Edits to an antibody Fv against an ACT domain-containing protein

Target, an ACT domain-containing protein from unclassified Hydrogenophaga: MPAEHHLPTLLKQMAPSVHPEVFVFCCFSNGRLPEALSPVGSFHEPEGLTAIVPLRQAQALGLAFQFESRMVTLTIHSALDAVGFLARISAALASQGIACNVVSAFHHDHLFVPRDRLDDALRALDELSRSG

Starting Fv, numbered sequentially along each chain: VH: EVQLVESGGGLVQPGGSLRLSCAASGFNINVNAIHWVRQAPGKGLEWVGWIYPEVGSTDYADSVKGRFTISADTSKNTAYLQMNSLRAEDTAVYYCARVEYVFDYWGQGTLVTVSS VL: DIQMTQSPSSLSASVGDRVTITCRASQDIKYELAWYQQKPGKAPKLLIYSASRLQSGVPSRFSGSGSGTDFTLTISSLQPEDFATYYCQQSYDPPGTFGQGTKVEIK

Computed backbone of the complex, before any changes:
């Protein structure tokens, strides 16, 4: 799919999709990911390896974690160099007091919002998509 | 606009197998979670499992784990429930549903009867 | 798992009556509660989500309230088409769990 750059199109056609799992953020100071984990994303930091994993996997391994969240994938293919898309999304969620952690991956932007704010986040995105 | 249509239900003997289909229209299943929910005659709703096709992930209720498999063919916009080693307690109407965090669209259901 | 308990399991009512159905969660689910209507031979239909928000196309005689562990569905003036079974469902711990249902029958 060709990546979209046009901000009005990105907003109108973002088409959010929600992953069924609850996700959490873990950090592994030795930089190694346990074999039992299936992360949807990871990031090497000086403090260790950050991994975003299903809550049930973190619980099964007894891991410390933060930010119980739902992953909302914006299914439009957004260009990595597109301007303004995440700024508008972040502002809309912030105006409703909703925390948001974003992974801007190769094909899609993935939003992580608090698990008890998912419906509010989806409504804010829907209003943004309609009002452009 | 959004529509889900189940098919493939029928009568099967205990120990038998059956494959159900869930044909979707009005949305793209590869970027949406599709769930299977069943309802035994005169009973309530029981979640069976889900698939999220883009990531290829699935999960199942303990009562069906190891016997049921959910898959998808995104080119046909269709999800499948393969049911093996069927038991009498699997007798139910099987629904597929699109789920974000609530079940907002349901198919009409297809009846599976497991009987000798 | 979070267990959802509905009360009553059944009730009889006349057209025009005010009907109240309750749902209790085994732990705090915030406002993450949905209500569904199911008629015989039909799939469930979403009525209320997030405890109190009406799904598009649902008549305003339906309302939901509550948070935490105790939730209520109210039908302010029962209509003939409202005779059905009603289910609550928590959406806090995916994939969610359903109450056992409340059957609303004509008197």
């Amino acid at each position: 799919m060709p990546a979209e750059h046009h901000l009005p199109t990105l907003l109108k056609q973002m088409a959010p999709s929600v992953h069924p799992e609850v996700f959490v953020f873990c950090c592994f100071s030795n930089g190694r990911l346990p074999e039992a984990l299936s992360p949807v994303g990871s990031f090497h930091e000086p403090e260790g390896l950050t991994a975003i994993v299903p809550l049930r996997q973190a619980q099964a391994l007894g891991l410390a974690f933060q930010f119980e969240s739902r992953m909302v994938t914006l299914t439009i293919h957004s260009a990595l160099d597109a301007v303004g898309f995440l700024a508008r999304i972040s502002a809309a969620l912030a105006s409703q007091g909703i925390a948001c952690n974003v992974v801007s991956a190769f094909h899609h932007d993935h939003l992580f919002v608090p698990r008890d704010r998912l419906d509010d986040a989806l409504r804010a995105l829907d209003e943004l998509s309609r009002s452009g | 606009e959004v529509q889900l249509v189940e098919s493939g239900g029928g009568l099967v003997q205990p120990g038998g197998s059956l494959r159900l289909s869930c044909a979707a229209s009005g949305f793209n299943i590869n970027v949406n979670a599709i769930h299977w929910v069943r309802q035994a005659p005169g009973k309530g709703l029981e979640w069976v499992g889900w698939i999220y096709p883009e990531v290829g992930s699935t999960d199942y209720a303990d009562s069906v784990k190891g016997r049921f498999t959910i898959s998808a063919d995104t080119s046909k916009n269709t999800a499948y429930l393969q049911m093996n080693s069927l038991r009498a307690e699997d007798t139910a109407v099987y629904y597929c549903a699109r789920v974000e965090y609530v079940f907002d669209y349901w198919g009409q259901g297809t009846l599976v009867t497991v009987s000798s | 798992d979070i267990q959802m308990t509905q009360s009553p399991s059944s009730l009889s009512a006349s057209v025009g009556d005010r009907v109240t159905i309750t749902c209790r969660a085994s732990q705090d689910i915030k406002y993450e509660l949905a209500w569904y209507q199911q008629k015989p031979g039909k799939a469930p239909k979403l009525l209320i989500y997030s405890a109190s928000r009406l799904q598009s196309g649902v008549p305003s005689r339906f309302s939901g309230s509550g948070s935490g562990t105790d939730f209520t569905l109210t039908i302010s003036s029962l209509q003939p088409e409202d005779f059905a079974t009603y289910y609550c469902q928590q959406s806090y711990d995916p994939p969610g769990t359903f109450g056992q249902g409340t059957k609303v029958e004509i008197k």

All structures and binding effects described here were computed rather than measured.

The first mutant carried heavy E100→R, in CDR-H3. The starting Fv could not be placed reliably on the target, so the glutamate had no assignable contacts. The predicted effect was strongly positive, and this mutant became the baseline. Heavy R100 lay against target S17, and its backbone formed a hydrogen bond with that of target V18. Such a bond does not require arginine, so the gain may have come from removing a negative charge, adding a long cationic side chain, or both.

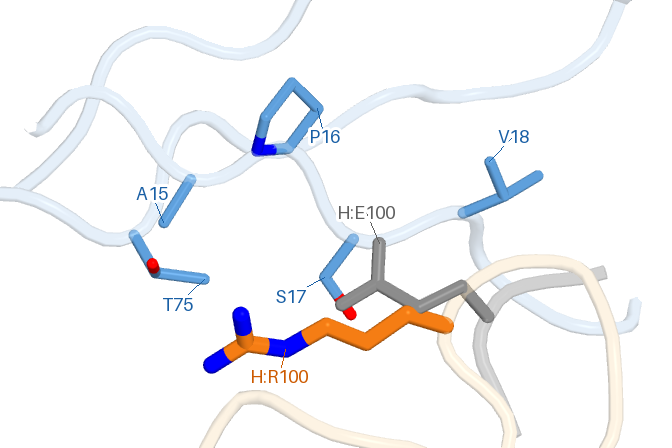
Heavy E100→R with the old binder laid onto the new pose, showing the old side chain in gray, the new one in orange, and target A15, P16, S17, V18 and T75 in blue. Dashes in these pictures mark polar contacts in a single prediction; the text counts only contacts that most of the models share.

Heavy T58→K changed a CDR-H2 residue whose backbone was hydrogen-bonded to target R56. The predicted effect was neutral, and the baseline stood. Lysine kept the bond, while heavy S57 gained a hydrogen bond to target H19 and light R53 lost a salt bridge to target D126. A contact made through the main chain probably depended little on the side chain.

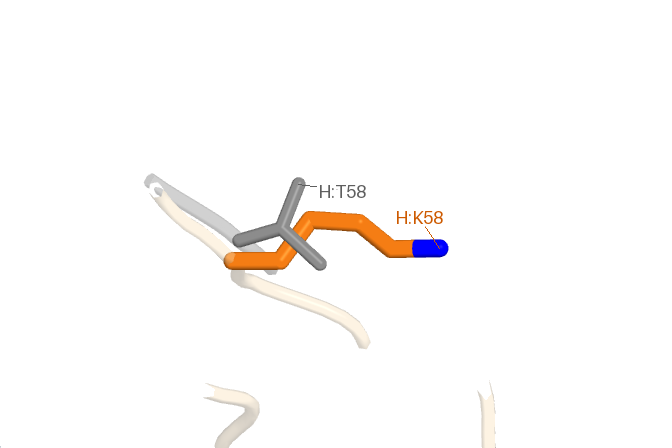
Heavy T58→K, with no target residue near enough to be drawn.

The next mutant combined heavy V31→L in CDR-H1 with heavy Y52→D in CDR-H2. The valine had touched target T75 and made a backbone hydrogen bond to target S17, and the tyrosine had rested on target H19 and P20. Together the edits were predicted to destabilize the complex severely, and neither was kept. No reliable binding arrangement remained. Trading an aromatic ring for a short carboxylate could have removed needed packing, or the larger leucine could have fitted poorly, but the effects could not be separated.

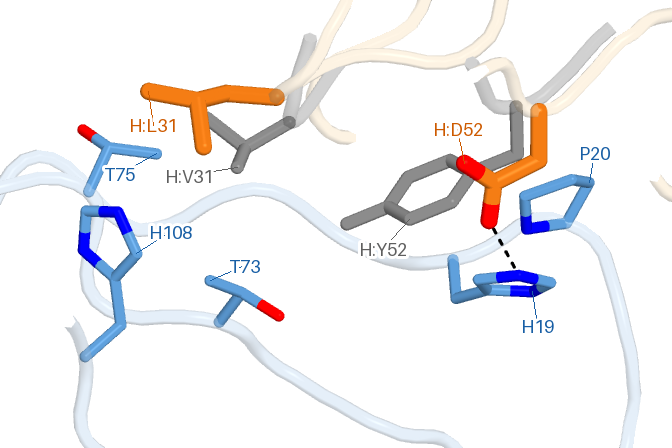
Heavy V31→L and Y52→D, with target H19, P20, T73, T75 and H108.

In CDR-H1, heavy N32→F replaced an asparagine that hydrogen-bonded to target S17. The predicted effect was negative, so asparagine stayed. The ring packed against target S17 and T75, but heavy R100 left target S17, light P94 left target R70, and light R53 lost its salt bridge to target D126. The new packing apparently did not repay the loss of the hydrogen bond and these other contacts.

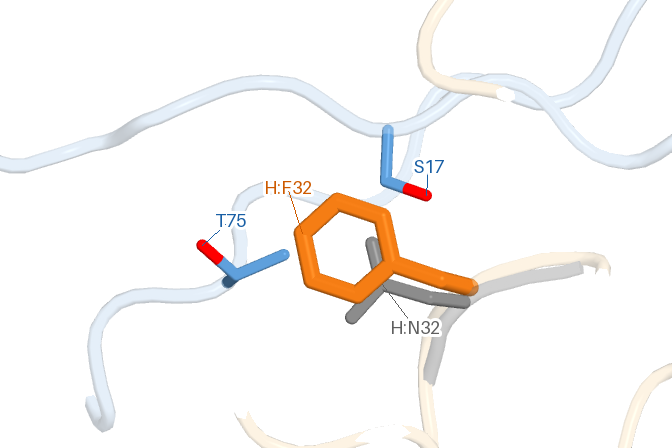
Heavy N32→F beside target S17 and T75.

Light S91→E altered a CDR-L3 serine that only grazed target R70. This edit was predicted to destabilize the complex and was dropped. Glutamate also just brushed the arginine and formed no salt bridge. The contacts did not explain the loss, though a partly buried charge without a partner could have been costly.

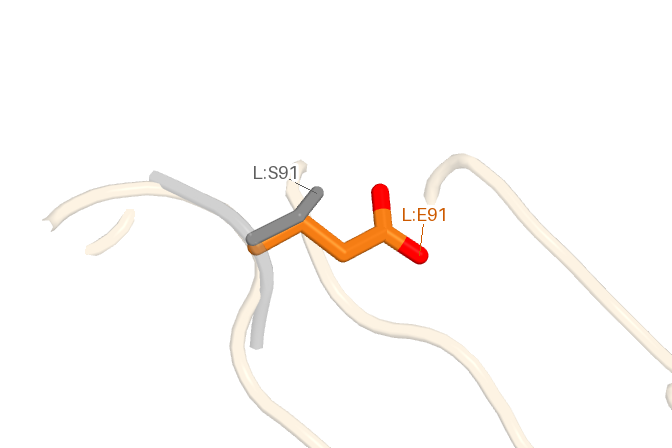
Light S91→E, with no target residue within drawing distance.

Heavy S57→D in CDR-H2 was paired with light P94→Y in CDR-L3. The serine had made marginal contact with target H19, while the proline had packed against target P20, V22 and R70. The predicted effect was strongly negative, and the baseline was unchanged. Heavy D57 hydrogen-bonded to target H19 and heavy D59 gained a salt bridge to target R56, but light Y94 only skimmed target P20, and heavy Y52 lost its packing there. Lost packing plausibly outweighed the new polar contacts, although this mutant alone could not assign the cost to either edit.

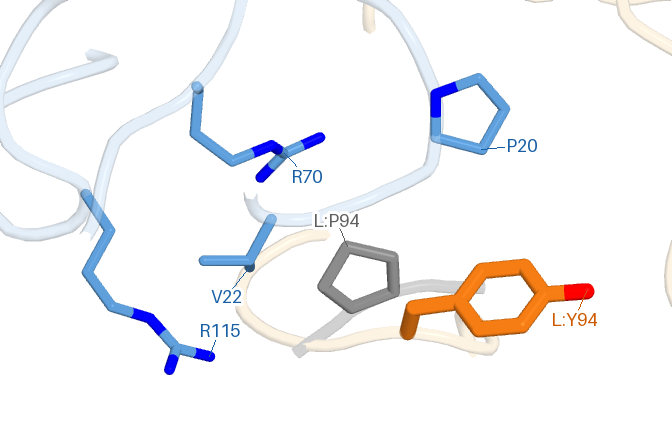
Light P94→Y in the double mutant, with target P20, V22, R70 and R115.

Heavy E54→L, in CDR-H2, replaced a glutamate that scarcely reached target H110. It was predicted to stabilize the complex, and it joined heavy R100 in the baseline. Leucine packed against target T73, and the surrounding interface rearranged. Heavy Y52 gained a hydrogen bond to target S17 and packing against V18, and heavy R100 moved from target S17 to L122. Heavy N32 gave up its bond to target S17, and heavy W50 its contact with target H19. A nonpolar side chain probably suited the threonine's methyl group better than an unpaired carboxylate did, though the rearrangement may have contributed too.

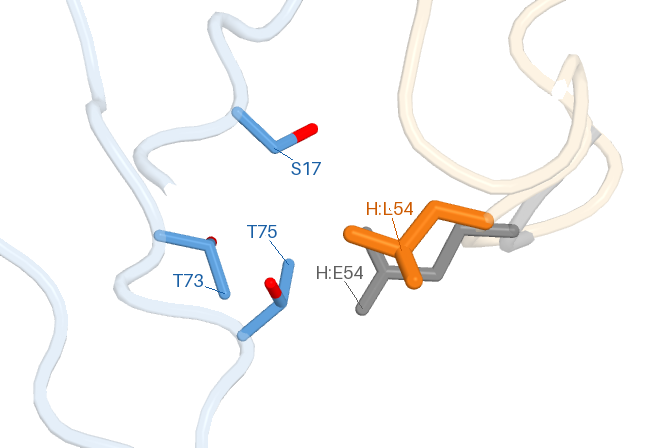
Heavy E54→L with target S17, T73 and T75, the old binder laid onto the new pose.

Light P94→Y was then made alone. In this baseline the proline sat against target P20 and V22. A large destabilization was predicted, and proline was retained. Tyrosine packed against target E21 and hydrogen-bonded to both E21 and R56, yet heavy R100 came away from target L122 and light K30 from target D116. The compact, rigid proline may have supported a fit that the bulky tyrosine disturbed. This suggested that the same edit could have accounted for the earlier double mutant's loss.

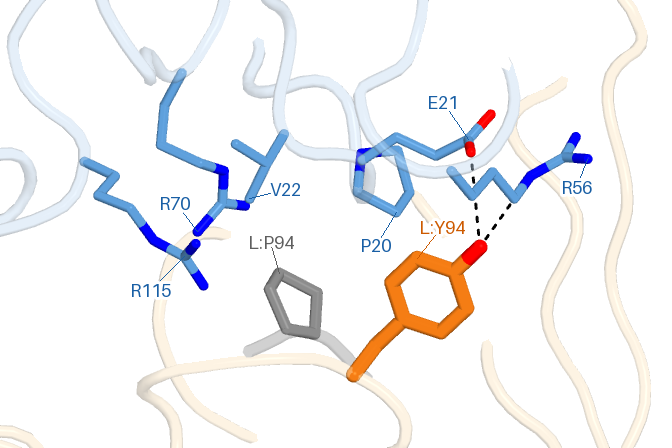
Light P94→Y with target P20, E21, V22, R56, R70 and R115.

Heavy V31→N and heavy S57→R came together. The valine had packed against target T75 and bonded through its backbone to target S17, and the serine had lightly touched target H19. The predicted effect was positive, and both edits entered the baseline. Asparagine preserved the valine's contacts, while arginine formed a salt bridge with target E21. That bridge was the visible gain, but a polar amide may also have suited the target's serine and threonine, so neither edit could be credited alone.

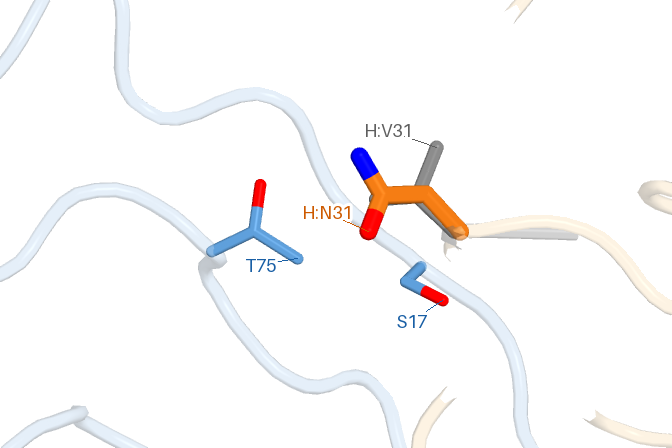
Heavy V31→N next to target S17 and T75.

Light G96→L added a side chain at a CDR-L3 position with no persistent target contact. The mutant was predicted to destabilize the complex greatly and was set aside. Leucine made no lasting contact either. Heavy L54 gained packing against target T75 and light P94 against target R56, and light E32 formed a salt bridge with target R115. However, heavy R100 lost the salt bridge it made with target D126 in the baseline, and light K30 and E32 both left target D116. The effect seemed indirect, perhaps because the loop needed glycine's small size or backbone freedom.

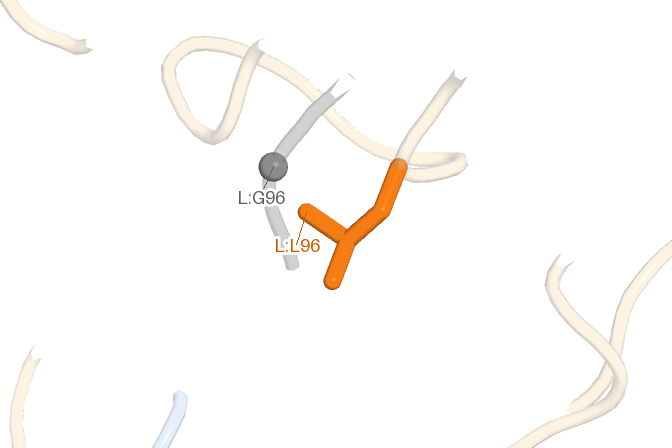
Light G96→L, with no target residue close enough to appear.

Heavy N32→Y revisited an asparagine that by now only grazed target S17. Predicted stability was essentially unchanged, and the edit was not adopted. Tyrosine touched the serine just as lightly, while light E32 lost contact with target D116 and light R53 lost a salt bridge to target D120. Unlike the earlier phenylalanine, this ring displaced no hydrogen bond to the target, which may explain why it was tolerated.

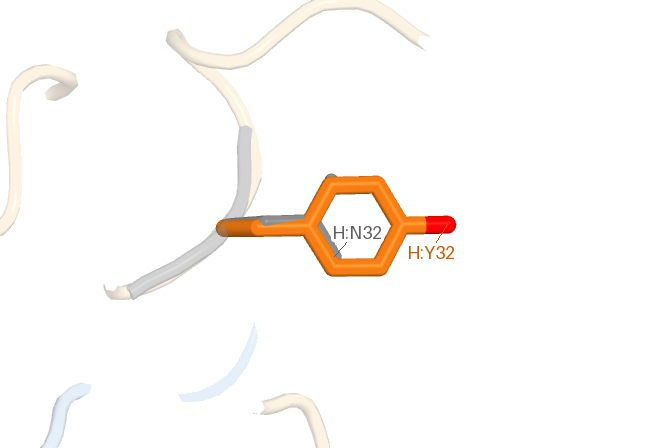
Heavy N32→Y, with no target residue in drawing range.

In CDR-H3, heavy V99→Q replaced a valine that had no consistent contact with the target. The computed effect was neutral, leaving the baseline as it was. Glutamine just reached target P20 and R70, and heavy A33 gained packing against that proline. These additions were presumably too slight to matter.

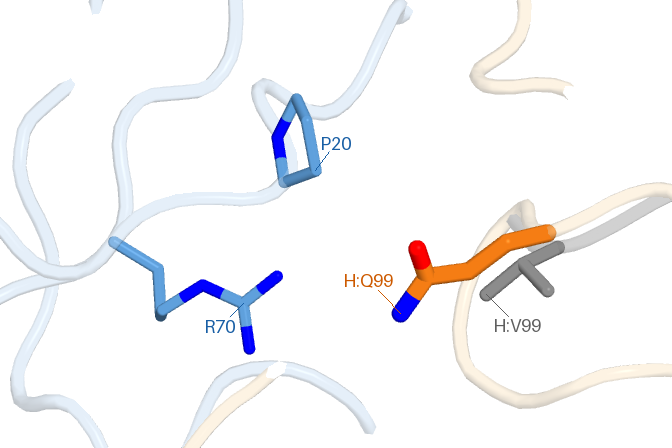
Heavy V99→Q with target P20 and R70.

Heavy R57→D reversed the charge of the residue that formed a salt bridge with target E21. It was predicted neither to stabilize nor to destabilize the complex appreciably, and arginine stayed. Aspartate hydrogen-bonded to target H19 instead, while light E32 left target D116 and light R53 lost its bridge to target D120. The bridge to target E21 thus appeared replaceable. Either the new hydrogen bond compensated, or the earlier gain owed more to heavy N31 than the contacts suggested.

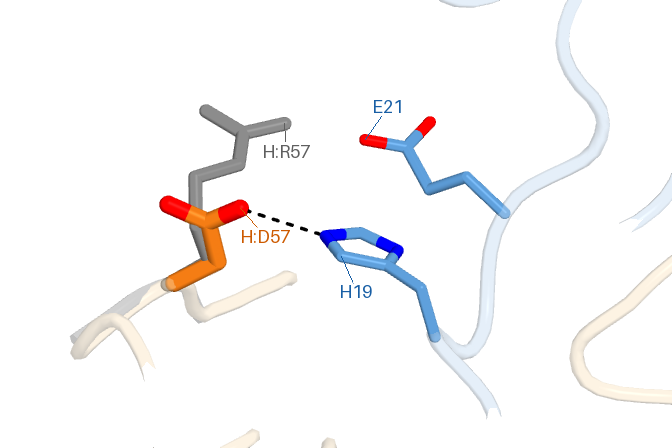
Heavy R57→D with target H19 and E21.

Heavy R100→F put an aromatic ring in place of the arginine that lay against target L122 and paired with target D126. The predicted effect was negative and large, and the edit was discarded. The Fv no longer had a dependable position on the target. Phenylalanine could in principle pack against leucine, but it offered nothing to the aspartate, suggesting that nonpolar contact alone was insufficient.

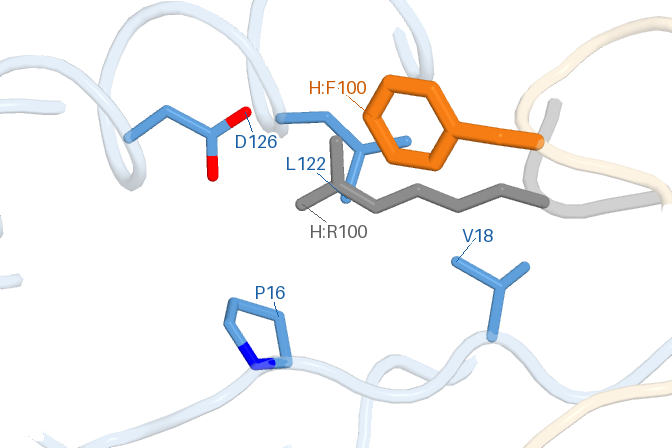
Heavy R100→F laid onto the baseline pose, with target P16, V18, L122 and D126.

Heavy R100→Y replaced the same arginine, the partner of target L122 and D126, with a ring bearing a hydroxyl. Severe destabilization was predicted, and the baseline held. This mutant could not be placed with confidence either. A group capable of hydrogen bonding was apparently no substitute for arginine's charge and flexible reach.

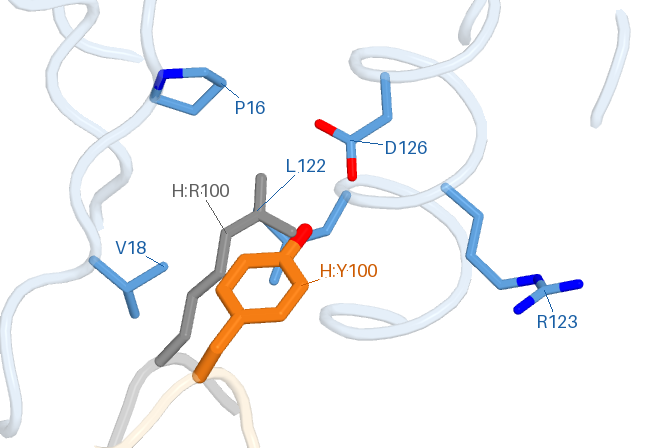
Heavy R100→Y laid onto the baseline pose, with target P16, V18, L122, R123 and D126.

Heavy Y52→H changed the tyrosine that hydrogen-bonded to target S17 and lay across V18, H19 and P20. The predicted effect was strongly negative, so tyrosine was kept. Histidine bonded to target S17 and the backbone of V18, but packed only against P20. Heavy V55 gained contact with target H19, whereas heavy W50 left target E21 and heavy L54 left target T73. Since hydrogen bonding survived, the larger ring's broad packing was probably what mattered, a reading also consistent with the earlier mutant containing heavy D52.

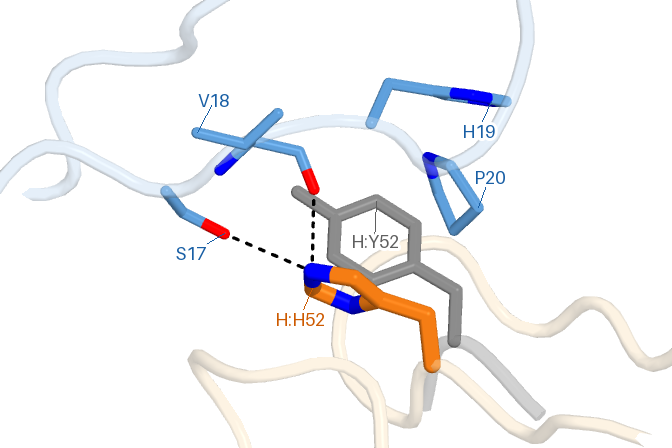
Heavy Y52→H with target S17, V18, H19 and P20.

Heavy R100→D placed a short acidic side chain where arginine had met target L122 and D126. It was predicted to destabilize the complex sharply and was not kept. No trustworthy pose emerged, as with the starting glutamate. Repulsion from target D126 was a plausible contributor, but the uncharged rings had also fared badly, so arginine seemed to supply something beyond the absence of a negative charge.

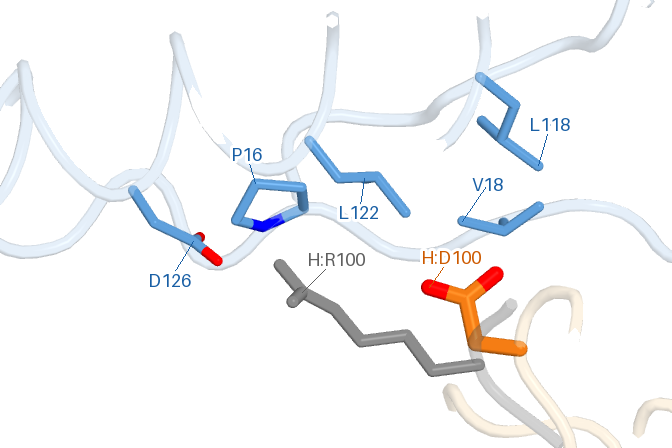
Heavy R100→D laid onto the baseline pose, with target P16, V18, L118, L122 and D126.

The best design carried heavy V31→N, E54→L, S57→R and E100→R, with the light chain unchanged. Its predicted effect relative to the start was strongly positive, and its interface was modelled with confidence.

Final Fv: VH: EVQLVESGGGLVQPGGSLRLSCAASGFNINNNAIHWVRQAPGKGLEWVGWIYPLVGRTDYADSVKGRFTISADTSKNTAYLQMNSLRAEDTAVYYCARVRYVFDYWGQGTLVTVSS VL: DIQMTQSPSSLSASVGDRVTITCRASQDIKYELAWYQQKPGKAPKLLIYSASRLQSGVPSRFSGSGSGTDFTLTISSLQPEDFATYYCQQSYDPPGTFGQGTKVEIK

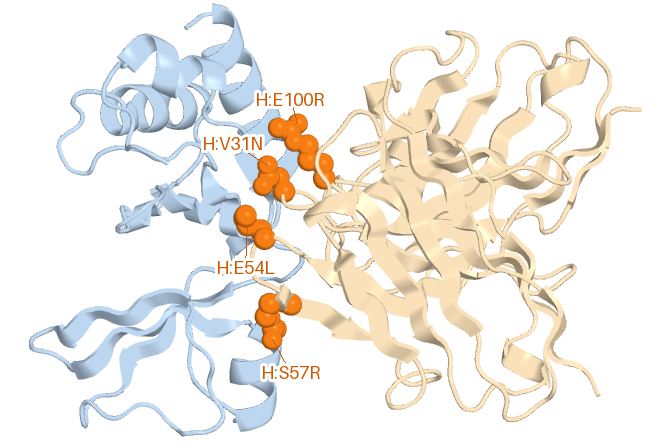
The whole final complex, with the target in pale blue, the binder in pale orange, and side chains that differ from the start as orange spheres.

The predictions favored a binder that engaged both the target's S17 to V22 stretch and its L118 to D126 helix. The clearest preferences were arginine at heavy 100, against target L122 and D126; tyrosine at heavy 52, spread over target S17 to P20; and compact proline at light 94, against target V22. Nonpolar leucine was preferred to glutamate at heavy 54, beside target T73. Heavy N31 and R57 were favored as a pair, although heavy 57 tolerated either charge.

Unedited residues completed the modelled interface, so their individual importance was untested. Heavy W50 covered target P20 and E21, and heavy Y101 covered target L118 and D119. Light Y49, S50 and R53 met target D119, D120 and R123 on the helix. In the preceding loop, target R115 met light Y92 and D93, and target D116 met light K30 and E32.

The predictions disfavored acidic or aromatic residues at heavy 100, a smaller ring at heavy 52, glutamate at light 91, bulk at light 94 or 96, and a ring at heavy 32 when it displaced a hydrogen bond. Added hydrogen bonds and salt bridges repeatedly failed to rescue mutants that had disturbed the existing packing.